The starting design was an 86-residue minibinder set against 4-oxalocrotonate tautomerase from Alphaproteobacteria.

Target sequence: MPGWRASPPSRATCRSTTSTLKGETAMPMINVQMFEGRTTEQRRKLAKELTEGTCRALGCTPDAVQIIITDIKKENWAEAGKLFSD

Starting binder: PNLEPAEYYKYMLAALRPGMRVRLEGETYEVLRIERSKADEKQIVWVYLKKVGSDDAIYVIFILDEDGDYTGQAMIDLTEARRLNQ

Backbone model:
């Protein structure tokens, strides 16, 4: 049965978490790596949905969620020895 | 893997089921839950992973286009949030 046995998407996954200056307040930082081509409105809708999902997963409020979206050219992203542009 | 990189995630996510085990960064995780949501016709797939033999947990988030093709990803570490909610 297929799965993540050979080439998991972790290479493109954000590994960072929010660091806080104090206490037990979580302020998650979500780093999104994605291909170029989205409009600002599409980014807006993505950020809204990711914020809502993060609040469900962590029990935090929306104002605690930070999101950074990094656009990556397909020619700059490789997996299993192949570029996504190939 | 004979599939082009973009096709790999499309088929892998279609086959993924709770109870499967995946390898991520040298560790083995069990898929506990898979949720789907949308942002402007584009699917967001939330895969809840728990590390085998530990309390470590993450969401790996796949961002797909309208055709189900992989366009990006993110990850949320859930371990701390689970402790704070006890």
């Amino acid at each position: 049965m297929p799965g993540w046995r050979a080439s998991p998407p972790s290479r493109a996954t954000c590994r960072s978490t929010t660091s806080t200056l104090k206490g037990e307040t979580a302020m998650p930082m979500i780093n999104v790596q994605m291909f170029e081509g989205r409009t600002t409105e599409q980014r807006r809708k993505l950020a809204k949905e990711l914020t809502e999902g993060t609040c469900r997963a962590l029990g935090c409020t929306p104002d605690a969620v930070q999101i950074i979206i990094t656009d990556i050219k397909k020619e700059n992203w490789a997996e299993a020895g192949k570029l996504f542009s190939d | 893997p004979n599939l082009e990189p973009a096709e790999y995630y499309k088929y892998m996510l279609a086959a993924l089921r709770p109870g499967m085990r995946v390898r991520l960064e040298g560790e083995t995780y069990e898929v506990l839950r898979i949720e789907r949501s949308k942002a402007d016709e584009k699917q967001i797939v939330w895969v809840y992973l728990k590390k085998v033999g530990s309390d470590d947990a993450i969401y790996v988030i796949f961002i797909l286009d309208e055709d189900g093709d992989y366009t990006g990803q993110a990850m949320i570490d859930l371990t701390e949030a689970r402790r704070l909610n006890q």

All structures and binding outcomes here were computational estimates, and none was measured.

The binder's fifth strand paired with a target strand, with backbone hydrogen bonds from Thr71 and Gln73 to target Phe35 and Gln33. Binder Ile44, Trp46 and Ile76 covered a helical target surface that included Leu46, Leu50, Gly53 and Leu58, and binder Asp40 formed a salt bridge with target Lys45. The binder's first helix met target Glu79, Lys82 and Phe84, while several binder side chains touched the target's N-terminal region around Trp4.

## Mutant 1: Leu84Lys

Changing leucine 84 to lysine, in the binder's second helix, was predicted to be neutral. The leucine had grazed target Glu24, but the lysine found no lasting partner despite its complementary charge. The starting design remained the current lead.

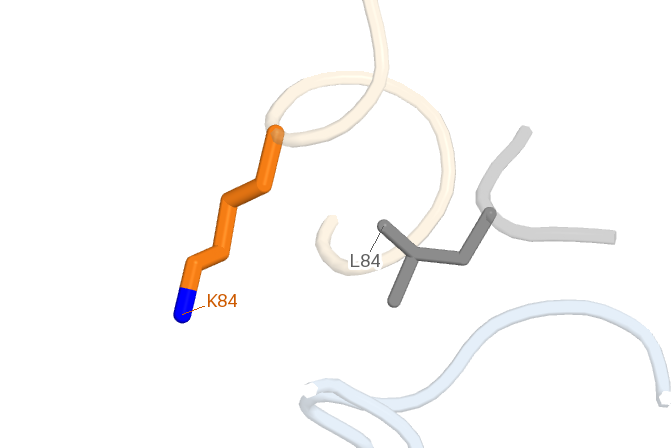
Leucine 84 to lysine, with the old binder overlaid on the new pose: the old side chain is gray, the new one orange, and target residues, blue in other close-ups, are too distant to appear. Here and below, any dashes link polar atoms that lie close in one sampled model; the text goes by what most predictions agree on, which may be fewer bonds.

## Mutant 2: Ala15Glu

Alanine 15 to glutamate, in the first helix, was predicted to be severely damaging. The alanine had no steady target contact, and the mutant could not be placed reliably. A larger, charged side chain may have disturbed the binder's own packing.

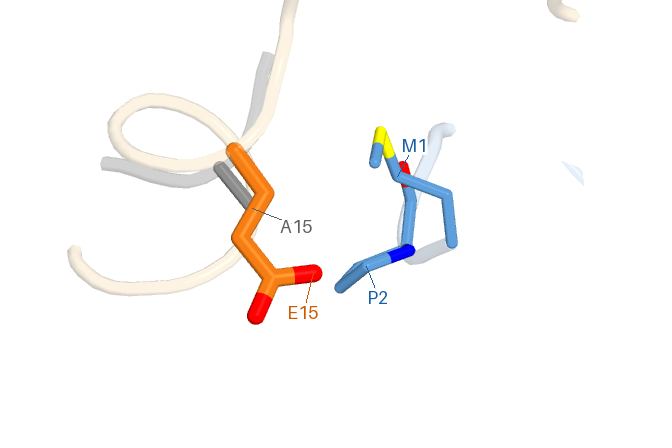
Alanine 15 to glutamate, overlaid on the earlier pose near target Met1 and Pro2.

## Mutant 3: Leu78Ala

A beneficial effect was predicted for leucine 78 to alanine, in the loop after the fifth strand. The leucine had rested against target Leu58, which the alanine only brushed. Binder Trp46 gained contact with target Thr54, while binder Met75 lost target Arg15. Removing bulk may have let the binder settle against the helical surface. This mutant became the current lead.

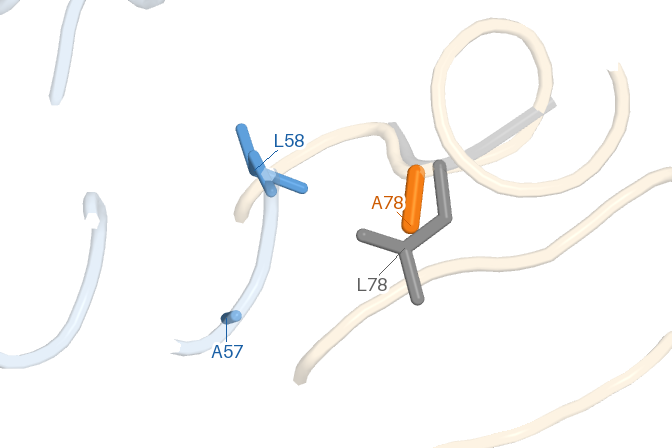
Leucine 78 to alanine, beside target Ala57 and Leu58.

## Mutant 4: Tyr59Ile

In the fourth strand, tyrosine 59 to isoleucine was predicted to be tolerated, and was not kept. The isoleucine scarcely reached target Ala57, where the ring had packed. Binder Tyr48 took up that contact, perhaps compensating.

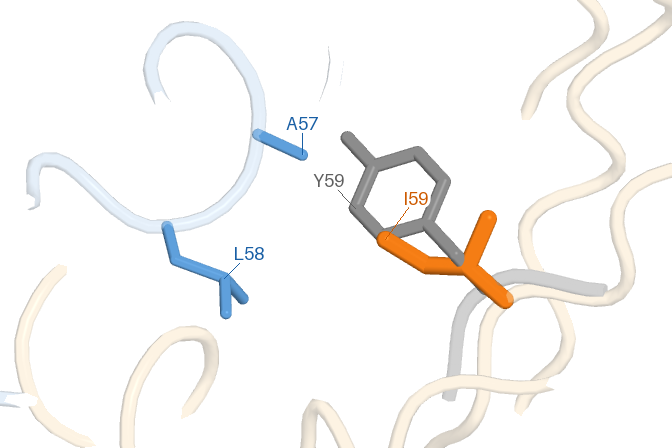
Tyrosine 59 to isoleucine, near target Ala57 and Leu58.

## Mutant 5: Trp46Phe

Replacing tryptophan 46 with phenylalanine, in the third strand, was predicted to be strongly deleterious. The tryptophan had spanned target Leu50, Gly53 and Thr54, whereas the phenylalanine retained only Gly53. Glycine leaves a hollow on a helix, which the broad indole ring probably covered better. New contacts elsewhere, including binder Ile61 with target Leu50, did not make up the difference.

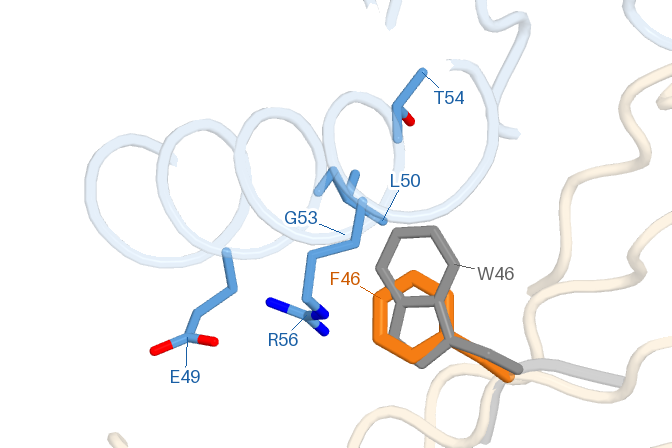
Tryptophan 46 to phenylalanine, facing target Leu50, Gly53 and Thr54.

## Mutant 6: Val60Lys

Valine 60 to lysine, in the fourth strand, was predicted to be advantageous. Both side chains lay against target Trp4, and the binder shifted on the target. Lysine can lay its long chain and charged tip along an aromatic ring, but the unchanged partner left the gain unexplained. Lys60 joined Ala78 in the current lead.

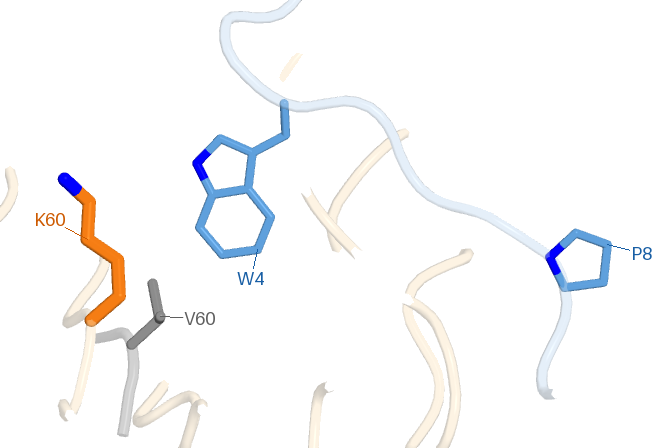
Valine 60 to lysine, with target Trp4 and Pro8.

## Mutant 7: Ala6Phe

The prediction for alanine 6 to phenylalanine, in the first helix, was neutral. A glancing contact with target Phe84 became fuller packing, but extra aromatic surface against this loop brought no evident benefit. Alanine stayed.

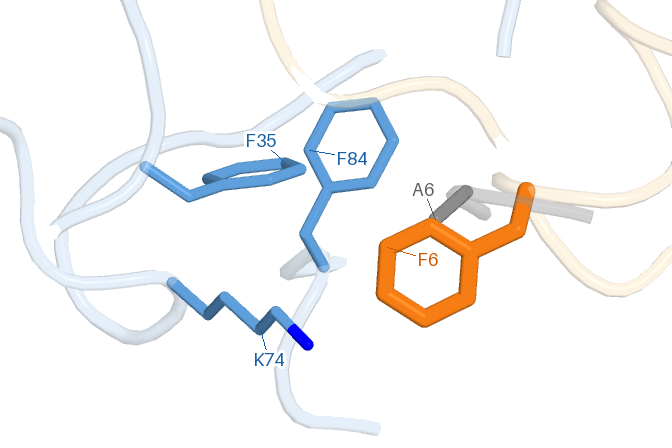
Alanine 6 to phenylalanine, near target Phe35, Lys74 and Phe84.

## Mutant 8: Ala74Tyr

Mutating alanine 74 to tyrosine, in the fifth strand, was predicted to be highly damaging. The alanine's methyl group had sat against target Val32, beside the paired backbones, and the mutant yielded no dependable arrangement. The ring probably had too little room there.

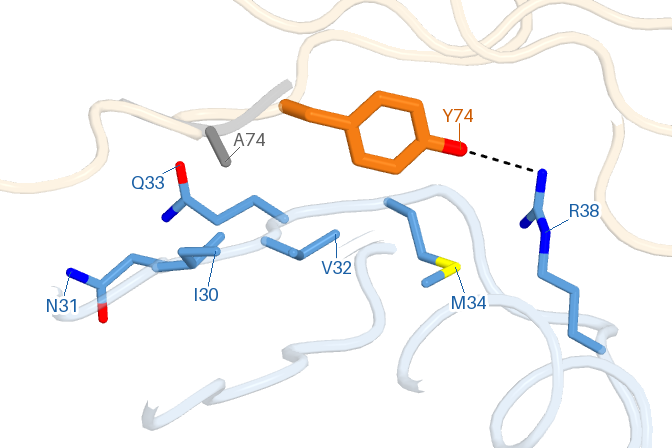
Alanine 74 to tyrosine, beside target Ile30 through Met34.

## Mutant 9: Arg23Thr

Arginine 23 to threonine, in the first strand, was predicted to be tolerated. A backbone hydrogen bond to target Arg5 gave way to a faint contact with Trp4 as the binder moved, suggesting that the bond was dispensable. The current lead stood.

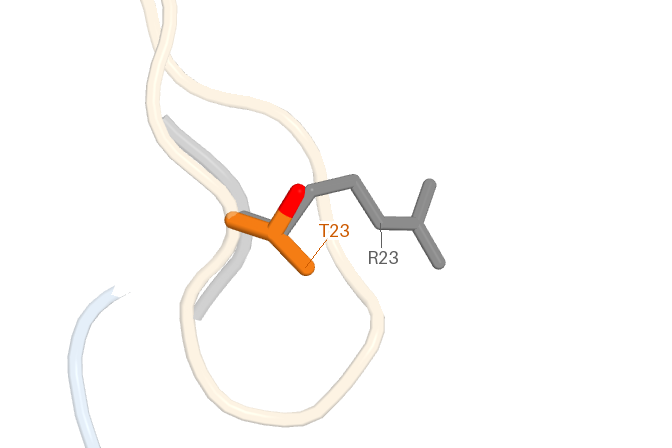
Arginine 23 to threonine, with the old binder overlaid on the new pose and no target residue nearby.

## Mutant 10: Met12Tyr

In the first helix, methionine 12 to tyrosine had a neutral predicted effect and was set aside. The methionine had leaned on target Trp4. In the shifted complex, the tyrosine held no consistent contact, so no aromatic pairing replaced it.

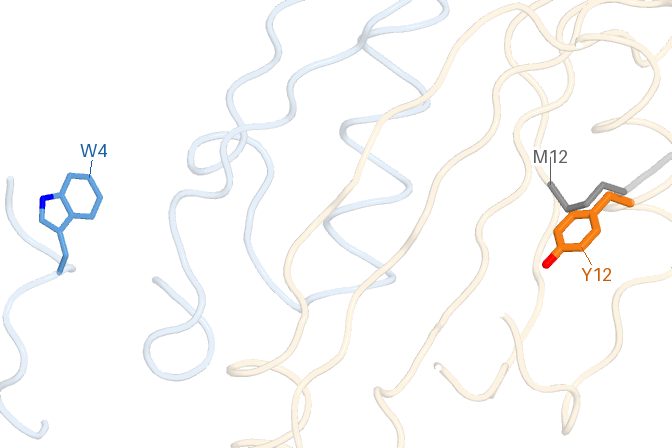
Methionine 12 to tyrosine, with target Trp4.

## Mutant 11: Tyr8Phe

Tyrosine 8 to phenylalanine, in the same helix, was predicted to be neutral. Unlike the tyrosine, the less polar ring nestled against target Met1, Pro2 and Trp4, and binder Arg21 gained a hydrogen bond to target Ser10. These added contacts did not improve predicted binding, and tyrosine was retained.

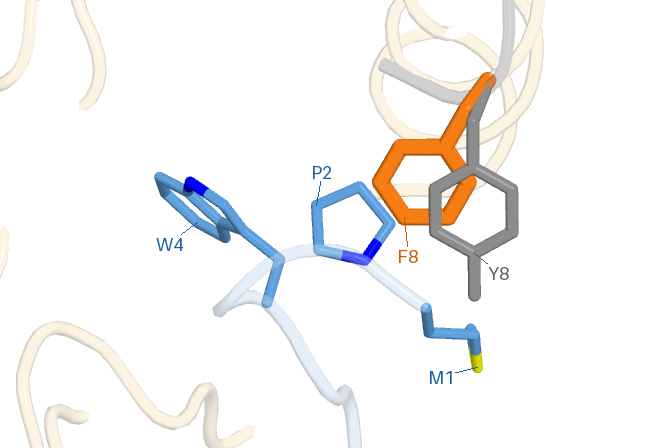
Tyrosine 8 to phenylalanine, near target Met1, Pro2 and Trp4.

## Mutant 12: Met12Ile

Changing methionine 12 to isoleucine was predicted to be tolerated, leaving the current lead in place. As with tyrosine, the binder shifted and this position lost target Trp4. Both results suggested that the methionine's packing contributed little.

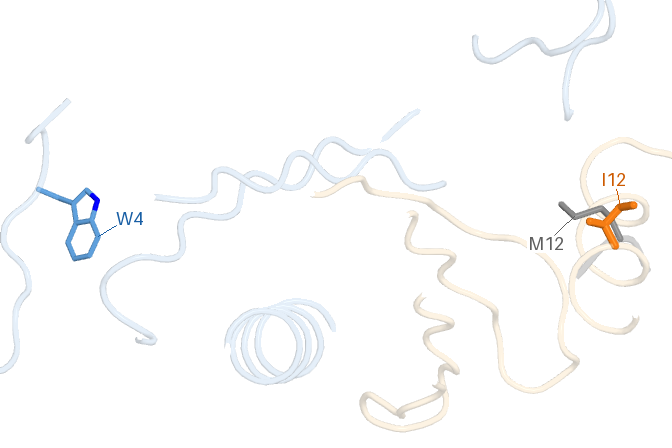
Methionine 12 to isoleucine, with target Trp4.

## Mutant 13: Arg21Met

A neutral outcome was predicted for arginine 21 to methionine, in the first strand. The arginine's backbone had hydrogen-bonded to that of target Ser7, while the methionine had no stable partner. Neither bond nor charge seemed essential, and the mutation was not adopted.

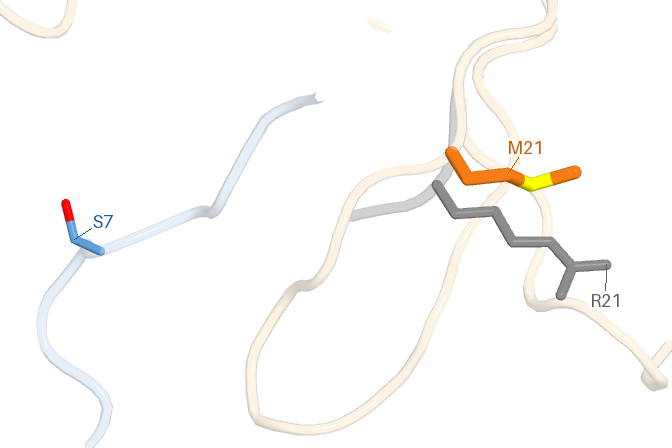
Arginine 21 to methionine, near target Ser7.

## Mutant 14: Arg21Pro

Arginine 21 to proline was predicted to be tolerated, and was not carried forward. Proline, which lacks a backbone amide hydrogen, also lost the bond to target Ser7. A close approach between the like charges of binder Lys42 and target Arg38 disappeared as well, without net benefit.

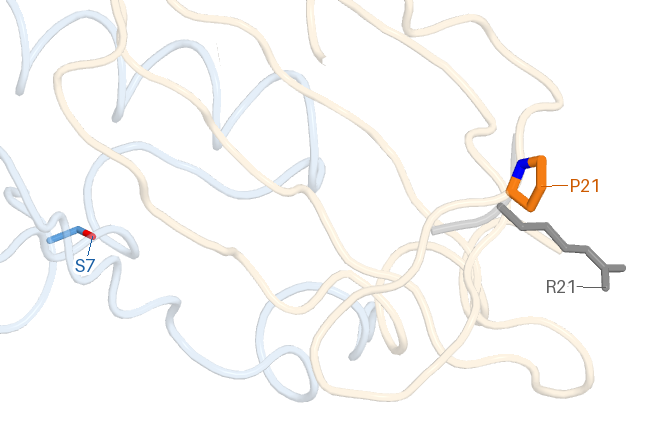
Arginine 21 to proline, near target Ser7.

## Mutant 15: Ala74Met

For alanine 74 to methionine, the predicted effect was strongly deleterious. Where alanine had fitted against target Val32, methionine left the binder without a reliable placement. A flexible chain thus fared like the rigid tyrosine ring, pointing to size as the likely problem.

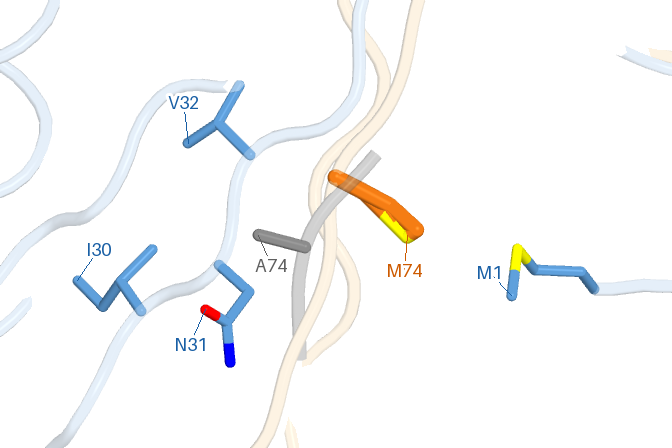
Alanine 74 to methionine, beside target Met1, Ile30, Asn31 and Val32.

## Mutant 16: Asn85Leu

Asparagine 85 to leucine, in the second helix, was predicted to be neutral. Neither side chain engaged the target steadily, although the binder moved and its Ser37 stopped packing against target Glu49. The current lead was unchanged.

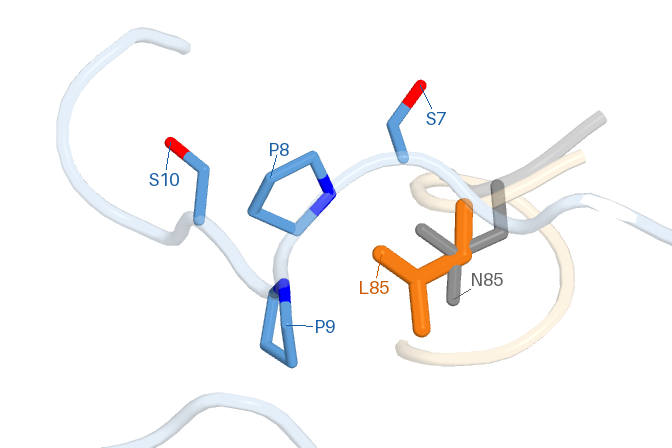
Asparagine 85 to leucine, with the old binder overlaid on the new pose near target Ser7 through Ser10.

## Mutant 17: Lys42Leu

In the third strand, lysine 42 to leucine was predicted to be beneficial. The lysine had lain against target Arg38, bringing positive charges together. Leucine kept that packing without the charge and also reached target Leu46. Relieved repulsion and added hydrophobic contact plausibly both helped, and the mutation was kept.

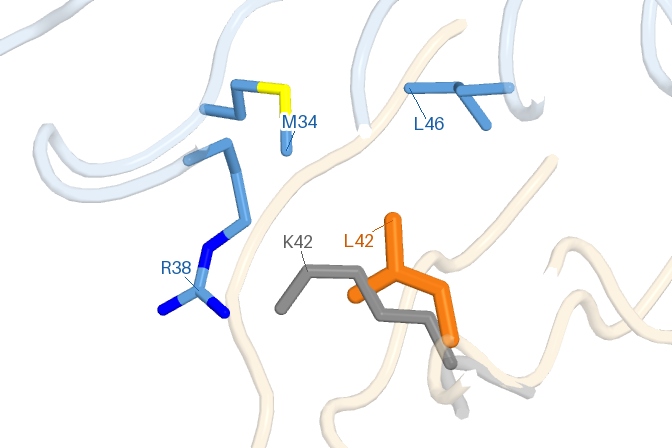
Lysine 42 to leucine, among target Met34, Arg38 and Leu46.

## The resulting design

The best design combined leucine 78 to alanine, valine 60 to lysine and lysine 42 to leucine. Its interface was modelled with confidence, and its predicted binding was far better than that of the start.

Final binder: PNLEPAEYYKYMLAALRPGMRVRLEGETYEVLRIERSKADELQIVWVYLKKVGSDDAIYKIFILDEDGDYTGQAMIDATEARRLNQ

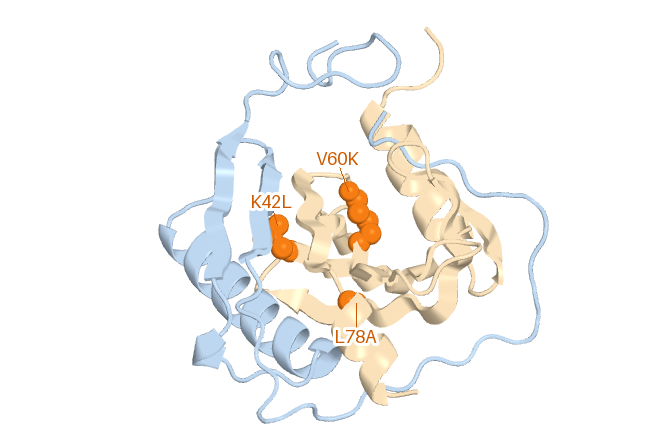
The whole final complex, with the target pale blue, the binder pale orange, and binder Leu42, Lys60 and Ala78 as orange spheres.

The predictions favored a binder that paired with the target's strand and covered the neighboring helical surface. Binder Thr71 and Gln73 supplied the backbone pairing, and position 74 called for a small side chain against target Val32. Position 46 favored tryptophan across target Leu50, Gly53 and Thr54. Leucine was preferred to lysine at 42, beside target Arg38 and Leu46, and alanine to leucine at 78. Lysine was preferred to valine at 60, although it had no steady target contact in the final model.

Other contacts persisted but were never varied: binder Ile44 and Ile76 on the hydrophobic surface, binder Tyr70 among target Phe35, Trp77 and Phe84, and the salt bridge from binder Asp40 to target Lys45.

The predictions argued against bulk at binder position 74, a smaller ring at 46 and glutamate at 15. Contacts with the target's N-terminal region often came and went with little predicted effect, so they appeared a poor foundation for a design.